The starting design was a 112-residue nanobody modelled against a bacterial 2-oxoglutarate dehydrogenase E1 sequence, possibly a single domain of the protein.

Target: MKAITLWQPWAQAIALGLKRIETRSWATHYRGPVAIHAAKRPLPDMTPFAGIFPDGTAFPPGAVIAITSIEDCLPMTEAFISGLSGTERLLGVYAPGRFAWILGPIRPLQPVIPISGHQGLWNWKQM

Starting design: EVQLVESGGGLVQAGGSLRLSCVASGIDLSLILTAWYRQPPGNERDWVATIKDDYIRYADSVKGRFTVSRDNAKNTLYLQMNSLEPEDTATYYCWDWFGGIWGQGTLVTVSS

Co-folded model of the target and the binder:
């Protein structure tokens, strides 16, 4: 299965359905299942995001935490950016010349699957 | 390389005002979440304010007295501090939340 690595809290934002668009500087032609991998990077102070995540939300590091799909990949325009909700804009990097990867339905994993991540759209070999 | 440089700190009497600046290089402040933190002498860093686009939040201790703003043309974050109190005495830092980069800090001393 393909996988993509994000830092927390953005990986968990996808797992909770708060973030429905992944933002990247590069486009992909891939469409289909994708695992959401949370990087090992330590969670920073979450005080700036008070009220965005439900109380008691866990932010697992170094693991595959959800399965979704890449349904589309759109270049960002001013019109596209202006149509986004405030929450979506908060949870991504939106500027013209970047790409919006549109995610499908989210399936959070319980338990999460510990694994090291890789750059880009990488192959996760499930055992 | 990302750098954040704070300035505008100093000594001020209680009831006074100061405006702090944070100039960024190597990153576009308009695209990221940034925050002001402060570290009182002998204490931990405390969150003060957050800004990303129209998302603006303040710590309860500074609401109504402090205002965070941004000048995108100058790639500069501001903290306007009014009605200063001795409890506001601290080193003030700007912080790139996403990249985990801190500035060097600027000292604010509020005398009674």
């Amino acid at each position: 299965m393909k996988a993509i690595t994000l830092w927390q809290p953005w990986a968990q934002a996808i797992a909770l359905g708060l973030k429905r668009i992944e933002t990247r500087s590069w486009a992909t032609h891939y469409r289909g299942p994708v695992a959401i991998h949370a990087a090992k990077r330590p969670l920073p102070d979450m005080t700036p995001f008070a009220g965005i995540f439900p109380d008691g939300t866990a932010f697992p590091p170094g693991a595959v935490i959800a399965i979704t799909s890449i349904e589309d990949c759109l270049p960002m325009t001013e019109a596209f950016i202006s149509g986004l909700s405030g929450t979506e804009r908060l949870l991504g990097v939106y500027a013209p010349g970047r790409f919006a990867w549109i995610l499908g339905p989210i399936r959070p994993l319980q338990p999460v699957i510990p694994i090291s991540g890789h750059q880009g759209l990488w192959n996760w070999k499930q055992m | 390389e990302v750098q954040l440089v704070e300035s505008g700190g100093g000594l001020v009497q209680a009831g006074g005002s100061l405006r702090l600046s944070c100039v960024a290089s190597g990153i576009d402040l308009s695209l990221i979440l940034t925050a002001w933190y402060r570290q009182p002498p002998g204490n931990e860093r405390d969150w003060v304010a957050t800004i990303k686009d129209d998302y603006i939040r303040y710590a309860d201790s500074v609401k109504g007295r402090f205002t965070v703003s941004r000048d995108n043309a100058k790639n500069t974050l501001y903290l306007q501090m009014n009605s200063l109190e001795p409890e506001d005495t601290a080193t003030y830092y700007c912080w790139d939340w996403f990249g985990g980069i801190w500035g060097q800090g600027t000292l604010v001393t509020v005398s009674s």

Numbering is sequential along each chain. The binder's CDR3 placed W95, W97 and F98 against a target surface that included W10, R41 and the loop from P44 to F49. Framework residues Y37 and W47 met that loop too, as did L33 of CDR1 and T50 and Y55 of CDR2. The binder's K52 and D54 reached the target's helix at R89 and L90, and its L31 rested on the target's A95.

All structures and changes in binding were computed, not measured. Each design was made from, and compared with, the best one so far, called the template.

## Design 1: W95K

W95K was predicted to strengthen binding and was kept. The CDR3 tryptophan had leaned on the target's P44, whereas lysine found no lasting partner. Meanwhile the binder's K52 gained a hydrogen bond to the backbone of target L90, and W97 gained contact with target D45. Removing the bulky ring may have let the binder settle closer.

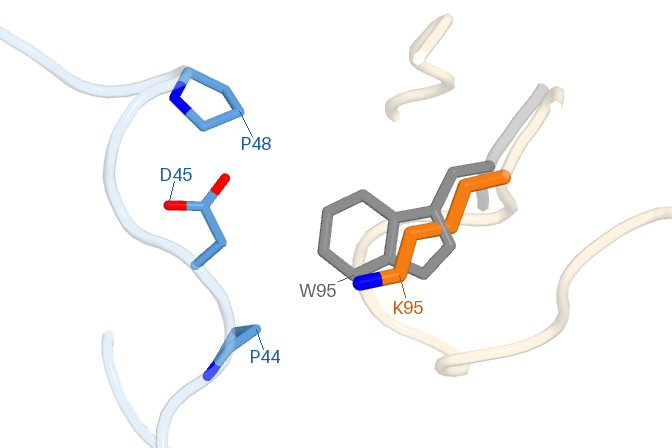
W95K near the target's P44, D45 and P48, with the old side chain gray, the new one orange and target residues blue. Throughout, dashed lines are the polar contacts of just the one model drawn; the discussion ignores those that don't recur across predictions.

## Design 2: F98M

F98M came out ahead of the template in the prediction and was carried forward. Methionine preserved this CDR3 position's contacts with the target's W7 and W10 and its backbone hydrogen bond to R41, though the binder's W97 lost touch with target P48. A slimmer, flexible chain perhaps fitted more easily beside the tryptophans.

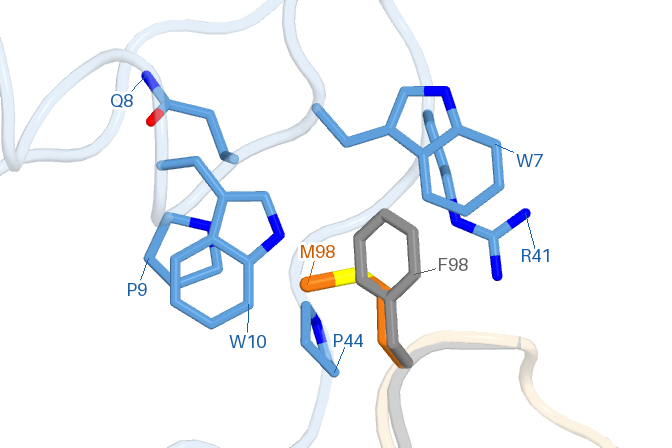
F98M beside the target's W7, W10 and R41.

## Design 3: W97Y

Between the template and the W97Y variant, the template was by far the better predicted binder. Tyrosine kept the hydrogen bond to the target's D45 backbone and touched P44, P48 and F49, but gave up packing against P9, W10, D45 and M46. The binder's M98 also lost target W7 and R41. In this version of CDR3, the smaller ring apparently filled the site less well.

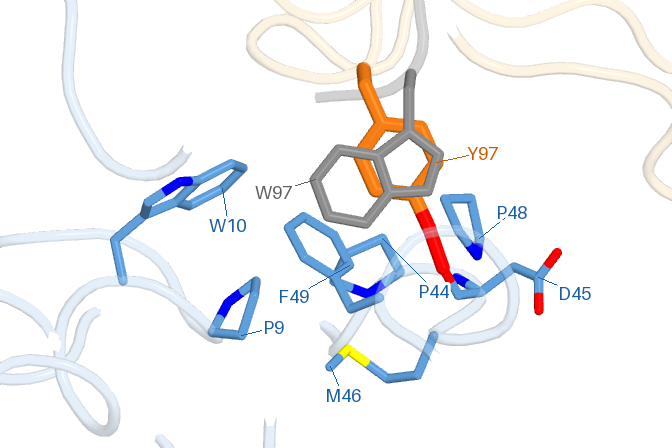
W97Y among the target's W10, P44, D45 and F49.

## Design 4: M98N

With M98N, the modelled complex seemed more tightly bound, and this design became the template. Asparagine stayed against the target's W10 but lost W7 and the backbone bond to R41, while the binder's W97 traded packing against D45 for P48. These contacts did not explain the gain, although a smaller side chain had again done better here.

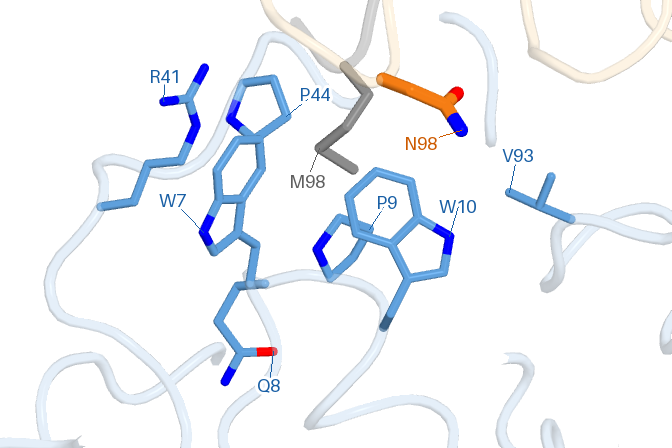
M98N beside the target's W7, W10 and R41.

## Design 5: G99N

G99N seemed to do little to predicted binding and was not kept. Both residues hydrogen-bonded to the target's R41 through their own backbone, an interaction that needs no particular side chain.

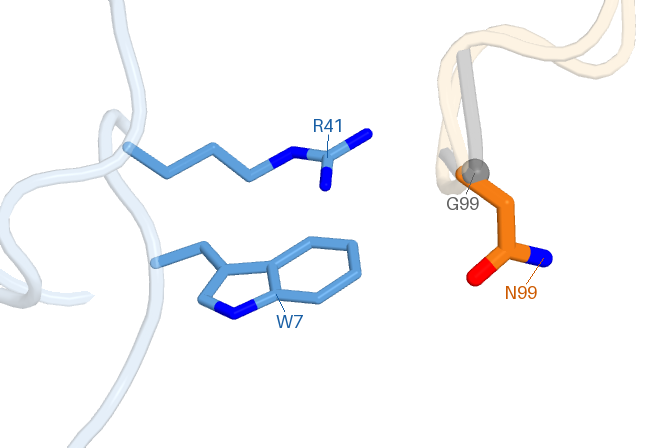
G99N near the target's W7 and R41.

## Design 6: D54G

Carrying D54G, the binder was predicted to bind worse than the template. Glycine removed CDR2's salt bridge to the target's R89 and offered nothing in its place, and the binder's Y37 stopped packing against target D45. The lost charge pairing was the likely cost.

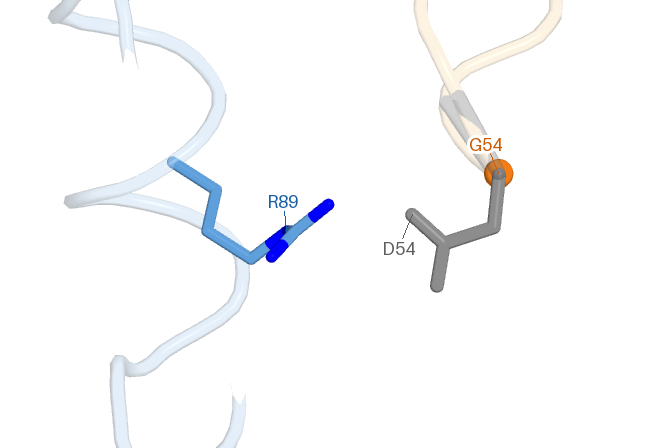
D54G opposite the target's R89.

## Design 7: Y55R

Y55R greatly weakened predicted binding. The CDR2 tyrosine had lain against the target's I52 and L90 and hydrogen-bonded to the P48 backbone. The variant could not be placed reliably, so its contacts were unknown, but a charged group was plausibly a poor match for this nonpolar patch.

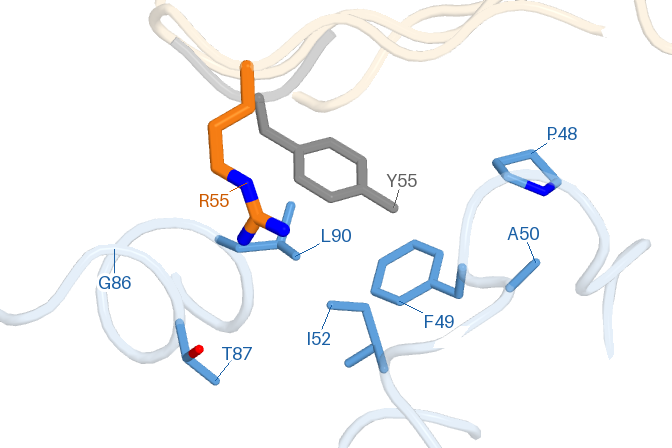
Y55R overlaid on the template's pose, near the target's P48, I52 and L90.

## Design 8: L33K

L33K fell far behind the template in the prediction. The CDR1 leucine had made a hydrophobic contact with the target's F49, and lysine left the binding position uncertain. Burying a charge against that ring would probably be costly.

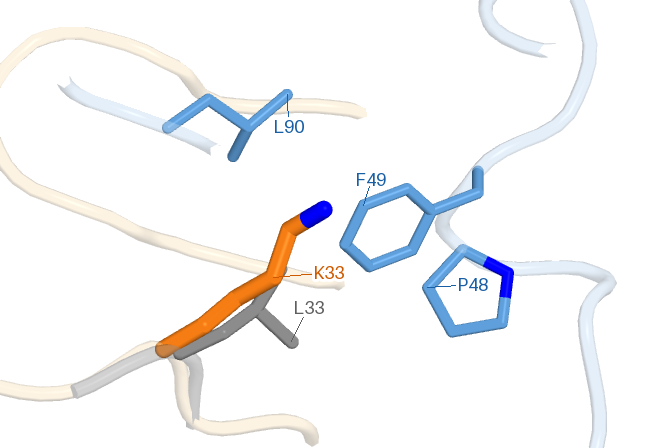
L33K overlaid on the template's pose, near the target's P48, F49 and L90.

## Design 9: Y55K

Set against the Y55K variant, the template was much the stronger predicted binder. As with arginine, no dependable arrangement of the complex emerged. Lysine's flexible, charged chain presumably could not replace a flat ring against the target's I52 and L90.

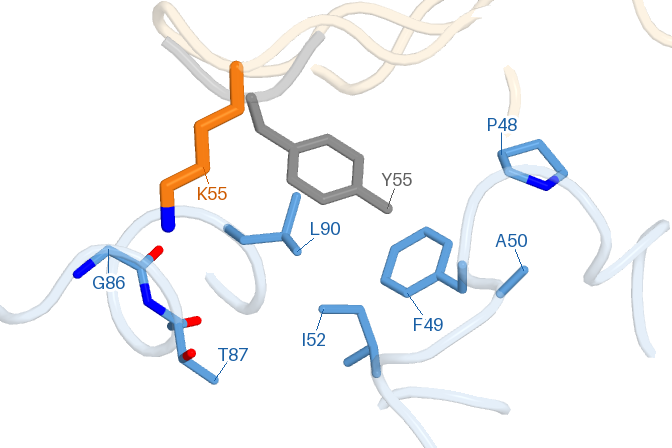
Y55K overlaid on the template's pose, near the target's P48, I52 and L90.

## Design 10: N98Y

With N98Y, the modelled complex seemed far more loosely bound. Tyrosine still touched the target's W10 and even restored the backbone bond to R41, so the contacts gave no reason for the drop. Together with the earlier gains from phenylalanine to methionine to asparagine, it suggested that bulk suited this position poorly.

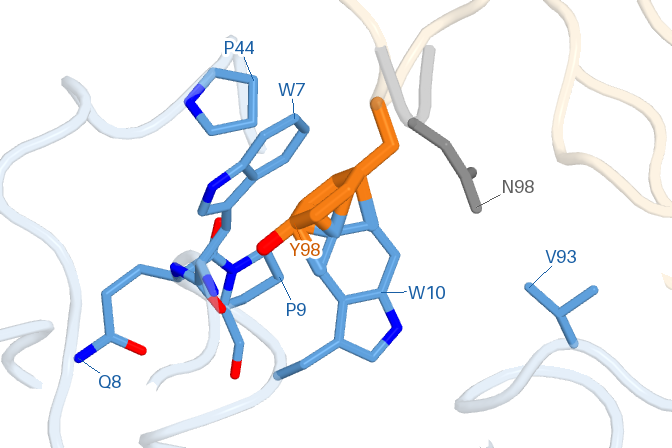
N98Y beside the target's W7, P9 and W10.

## Design 11: G100P

G100P seemed to hurt predicted binding. The CDR3 glycine had only grazed the target's R41, and proline made no stable contact. The backbone bond to R41 moved from the binder's G99 to N98, and W97 exchanged packing against target P48 for D45. Proline's rigid backbone may have distorted the loop.

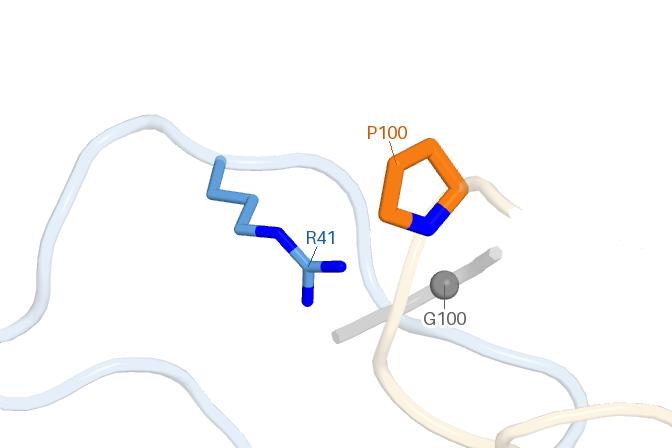
G100P near the target's R41.

## Design 12: L31S

Carrying L31S, the binder was expected to bind far worse than the template. The CDR1 leucine had covered the target's V93 and A95, while serine merely brushed G92, V93 and Y94. The binder's Y37 also lost its packing against target D45. A small polar residue probably left this nonpolar edge uncovered.

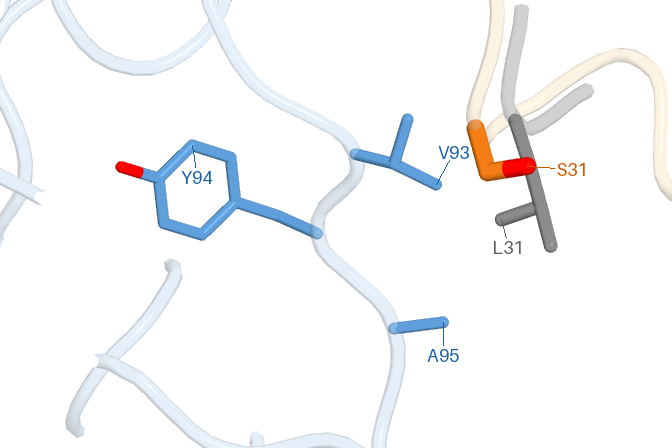
L31S beside the target's V93, Y94 and A95.

## Design 13: K95L, W97Y and G99N

K95L, W97Y and G99N together were predicted to strengthen binding, and all three entered the template. Like lysine, L95 had no lasting target contact. Y97 lay against the target's W10, P44, P48 and F49 and kept the bond to the D45 backbone, without reaching P9 or M46. N99 lost the backbone bond to target R41 and only skimmed it and W7, while N98 left target W10.

No single substitution could take the credit. Alone, W97Y had been very unfavorable beside K95 and M98, and G99N had been neutral. Tyrosine now reached the target's W10, as it had not in design 3, so its fit may have depended on the surrounding loop.

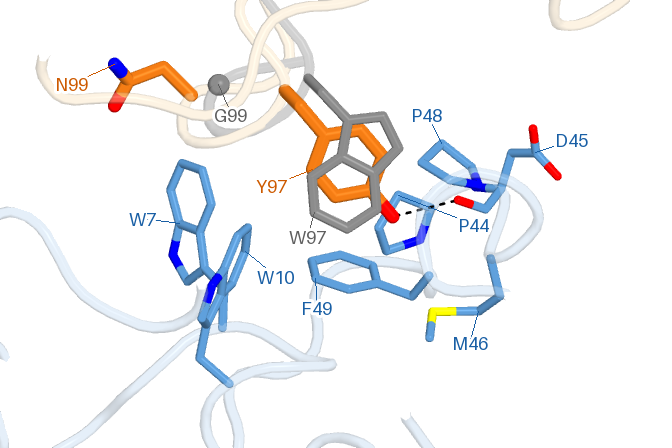
W97Y and G99N near the target's W7, W10, P44 and F49.

## Design 14: T50Y, Y55I and N99V

T50Y, Y55I and N99V together finished far below the template in the prediction, with no trustworthy placement on the target. They enlarged the residue facing target P48, removed the ring against I52 and L90, and put a nonpolar group near R41. Their separate effects could not be told apart.

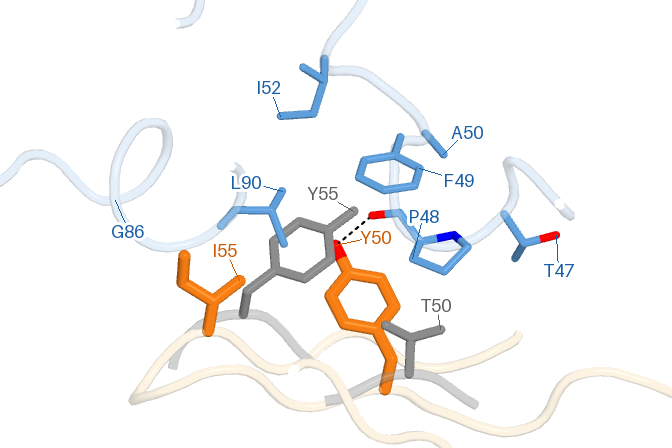
T50Y and Y55I near the target's P48, I52 and L90.

## Design 15: T50W

Of the template and the T50W variant, the prediction strongly preferred the template. Tryptophan kept threonine's contact with the target's P48, bonded to its backbone and reached L90, and the binder's R57 bonded to the backbone of target A50. However, the binder's K52 lost its bond to the L90 backbone, Y55 left I52 and Y97 left P48. The large ring appeared to make its contacts by displacing its neighbors.

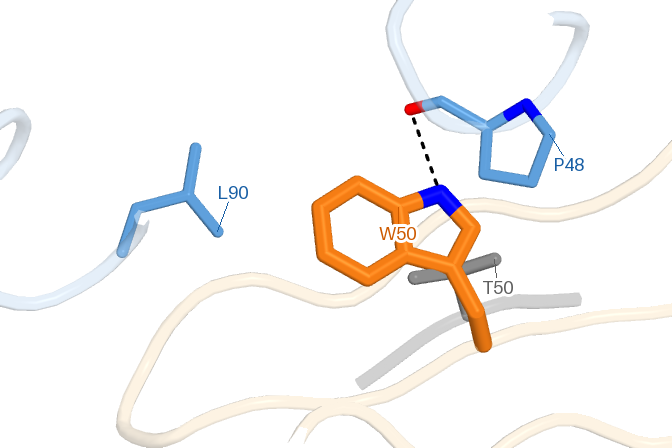
T50W beside the target's P48 and L90.

## Design 16: L31F

With L31F, the modelled complex seemed about as tightly bound, and leucine stayed. Phenylalanine kept the contact with the target's A95 and extended to P96. This edge apparently accepted either hydrophobic residue without rewarding the extra size.

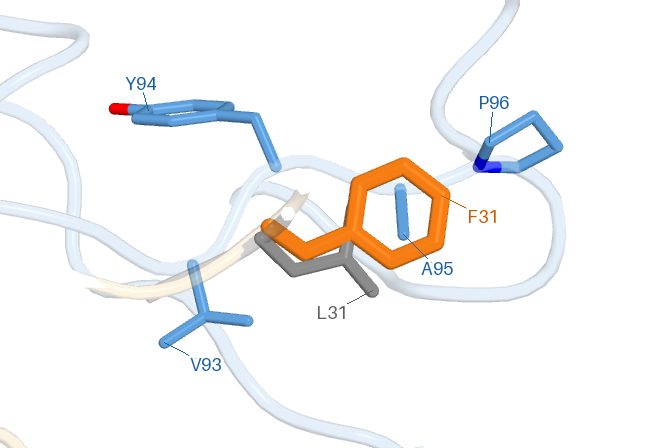
L31F beside the target's A95 and P96.

## Design 17: Y55F

Y55F seemed to make little difference to predicted binding and was not adopted. Phenylalanine lost the hydrogen bond to the target's P48 backbone but remained against I52 and L90, suggesting that the ring mattered more than the hydroxyl.

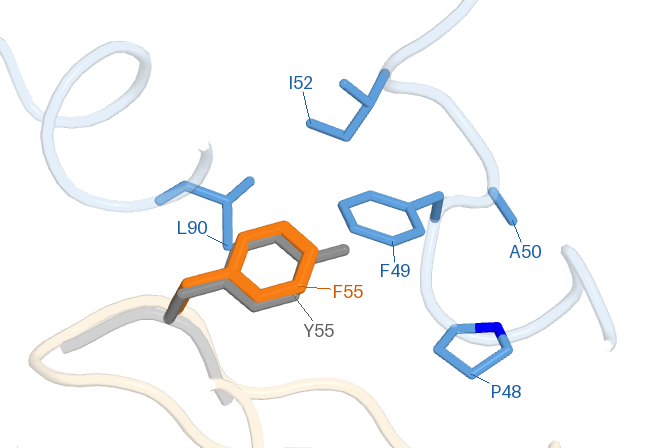
Y55F among the target's P48, I52 and L90.

## The final design

Design 13 was the best overall, with far stronger predicted binding than the start and a confidently modelled interface. Its net substitutions, W95L, W97Y, F98N and G99N, all lay in CDR3. In its final model, the binder's D53 rather than D54 formed the salt bridge to the target's R89.

Final design: EVQLVESGGGLVQAGGSLRLSCVASGIDLSLILTAWYRQPPGNERDWVATIKDDYIRYADSVKGRFTVSRDNAKNTLYLQMNSLEPEDTATYYCLDYNNGIWGQGTLVTVSS

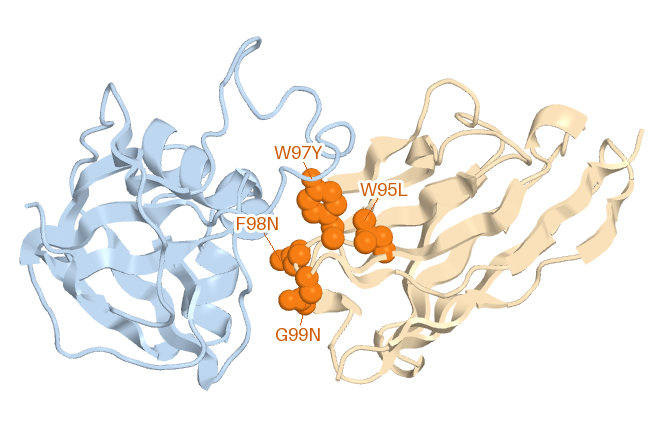
The whole final complex, with the target pale blue, the binder pale orange and the side chains that differ from the start as orange spheres.

## What the target wants

The predictions favored nonpolar cover for the target's hydrophobic patches: an aromatic ring at binder position 55 against I52 and L90, leucine at 33 against F49, and leucine or phenylalanine at 31 against A95. They also favored keeping CDR2 acidic opposite the target's R89. At 97, a ring reaching the target's W10, P44 and F49 and bonding to the D45 backbone was central, with the choice of tryptophan or tyrosine apparently depending on its neighbors. The binder's Y37, W47 and K52 held contacts from start to finish but were never varied.

Modest size was preferred elsewhere, with threonine at binder position 50, asparagine at 98 and something smaller than tryptophan at 95. The predictions argued against positive charge at 33 or 55, serine at 31, glycine at 54, proline at 100, and large rings at 50 or 98, even where those rings added contacts.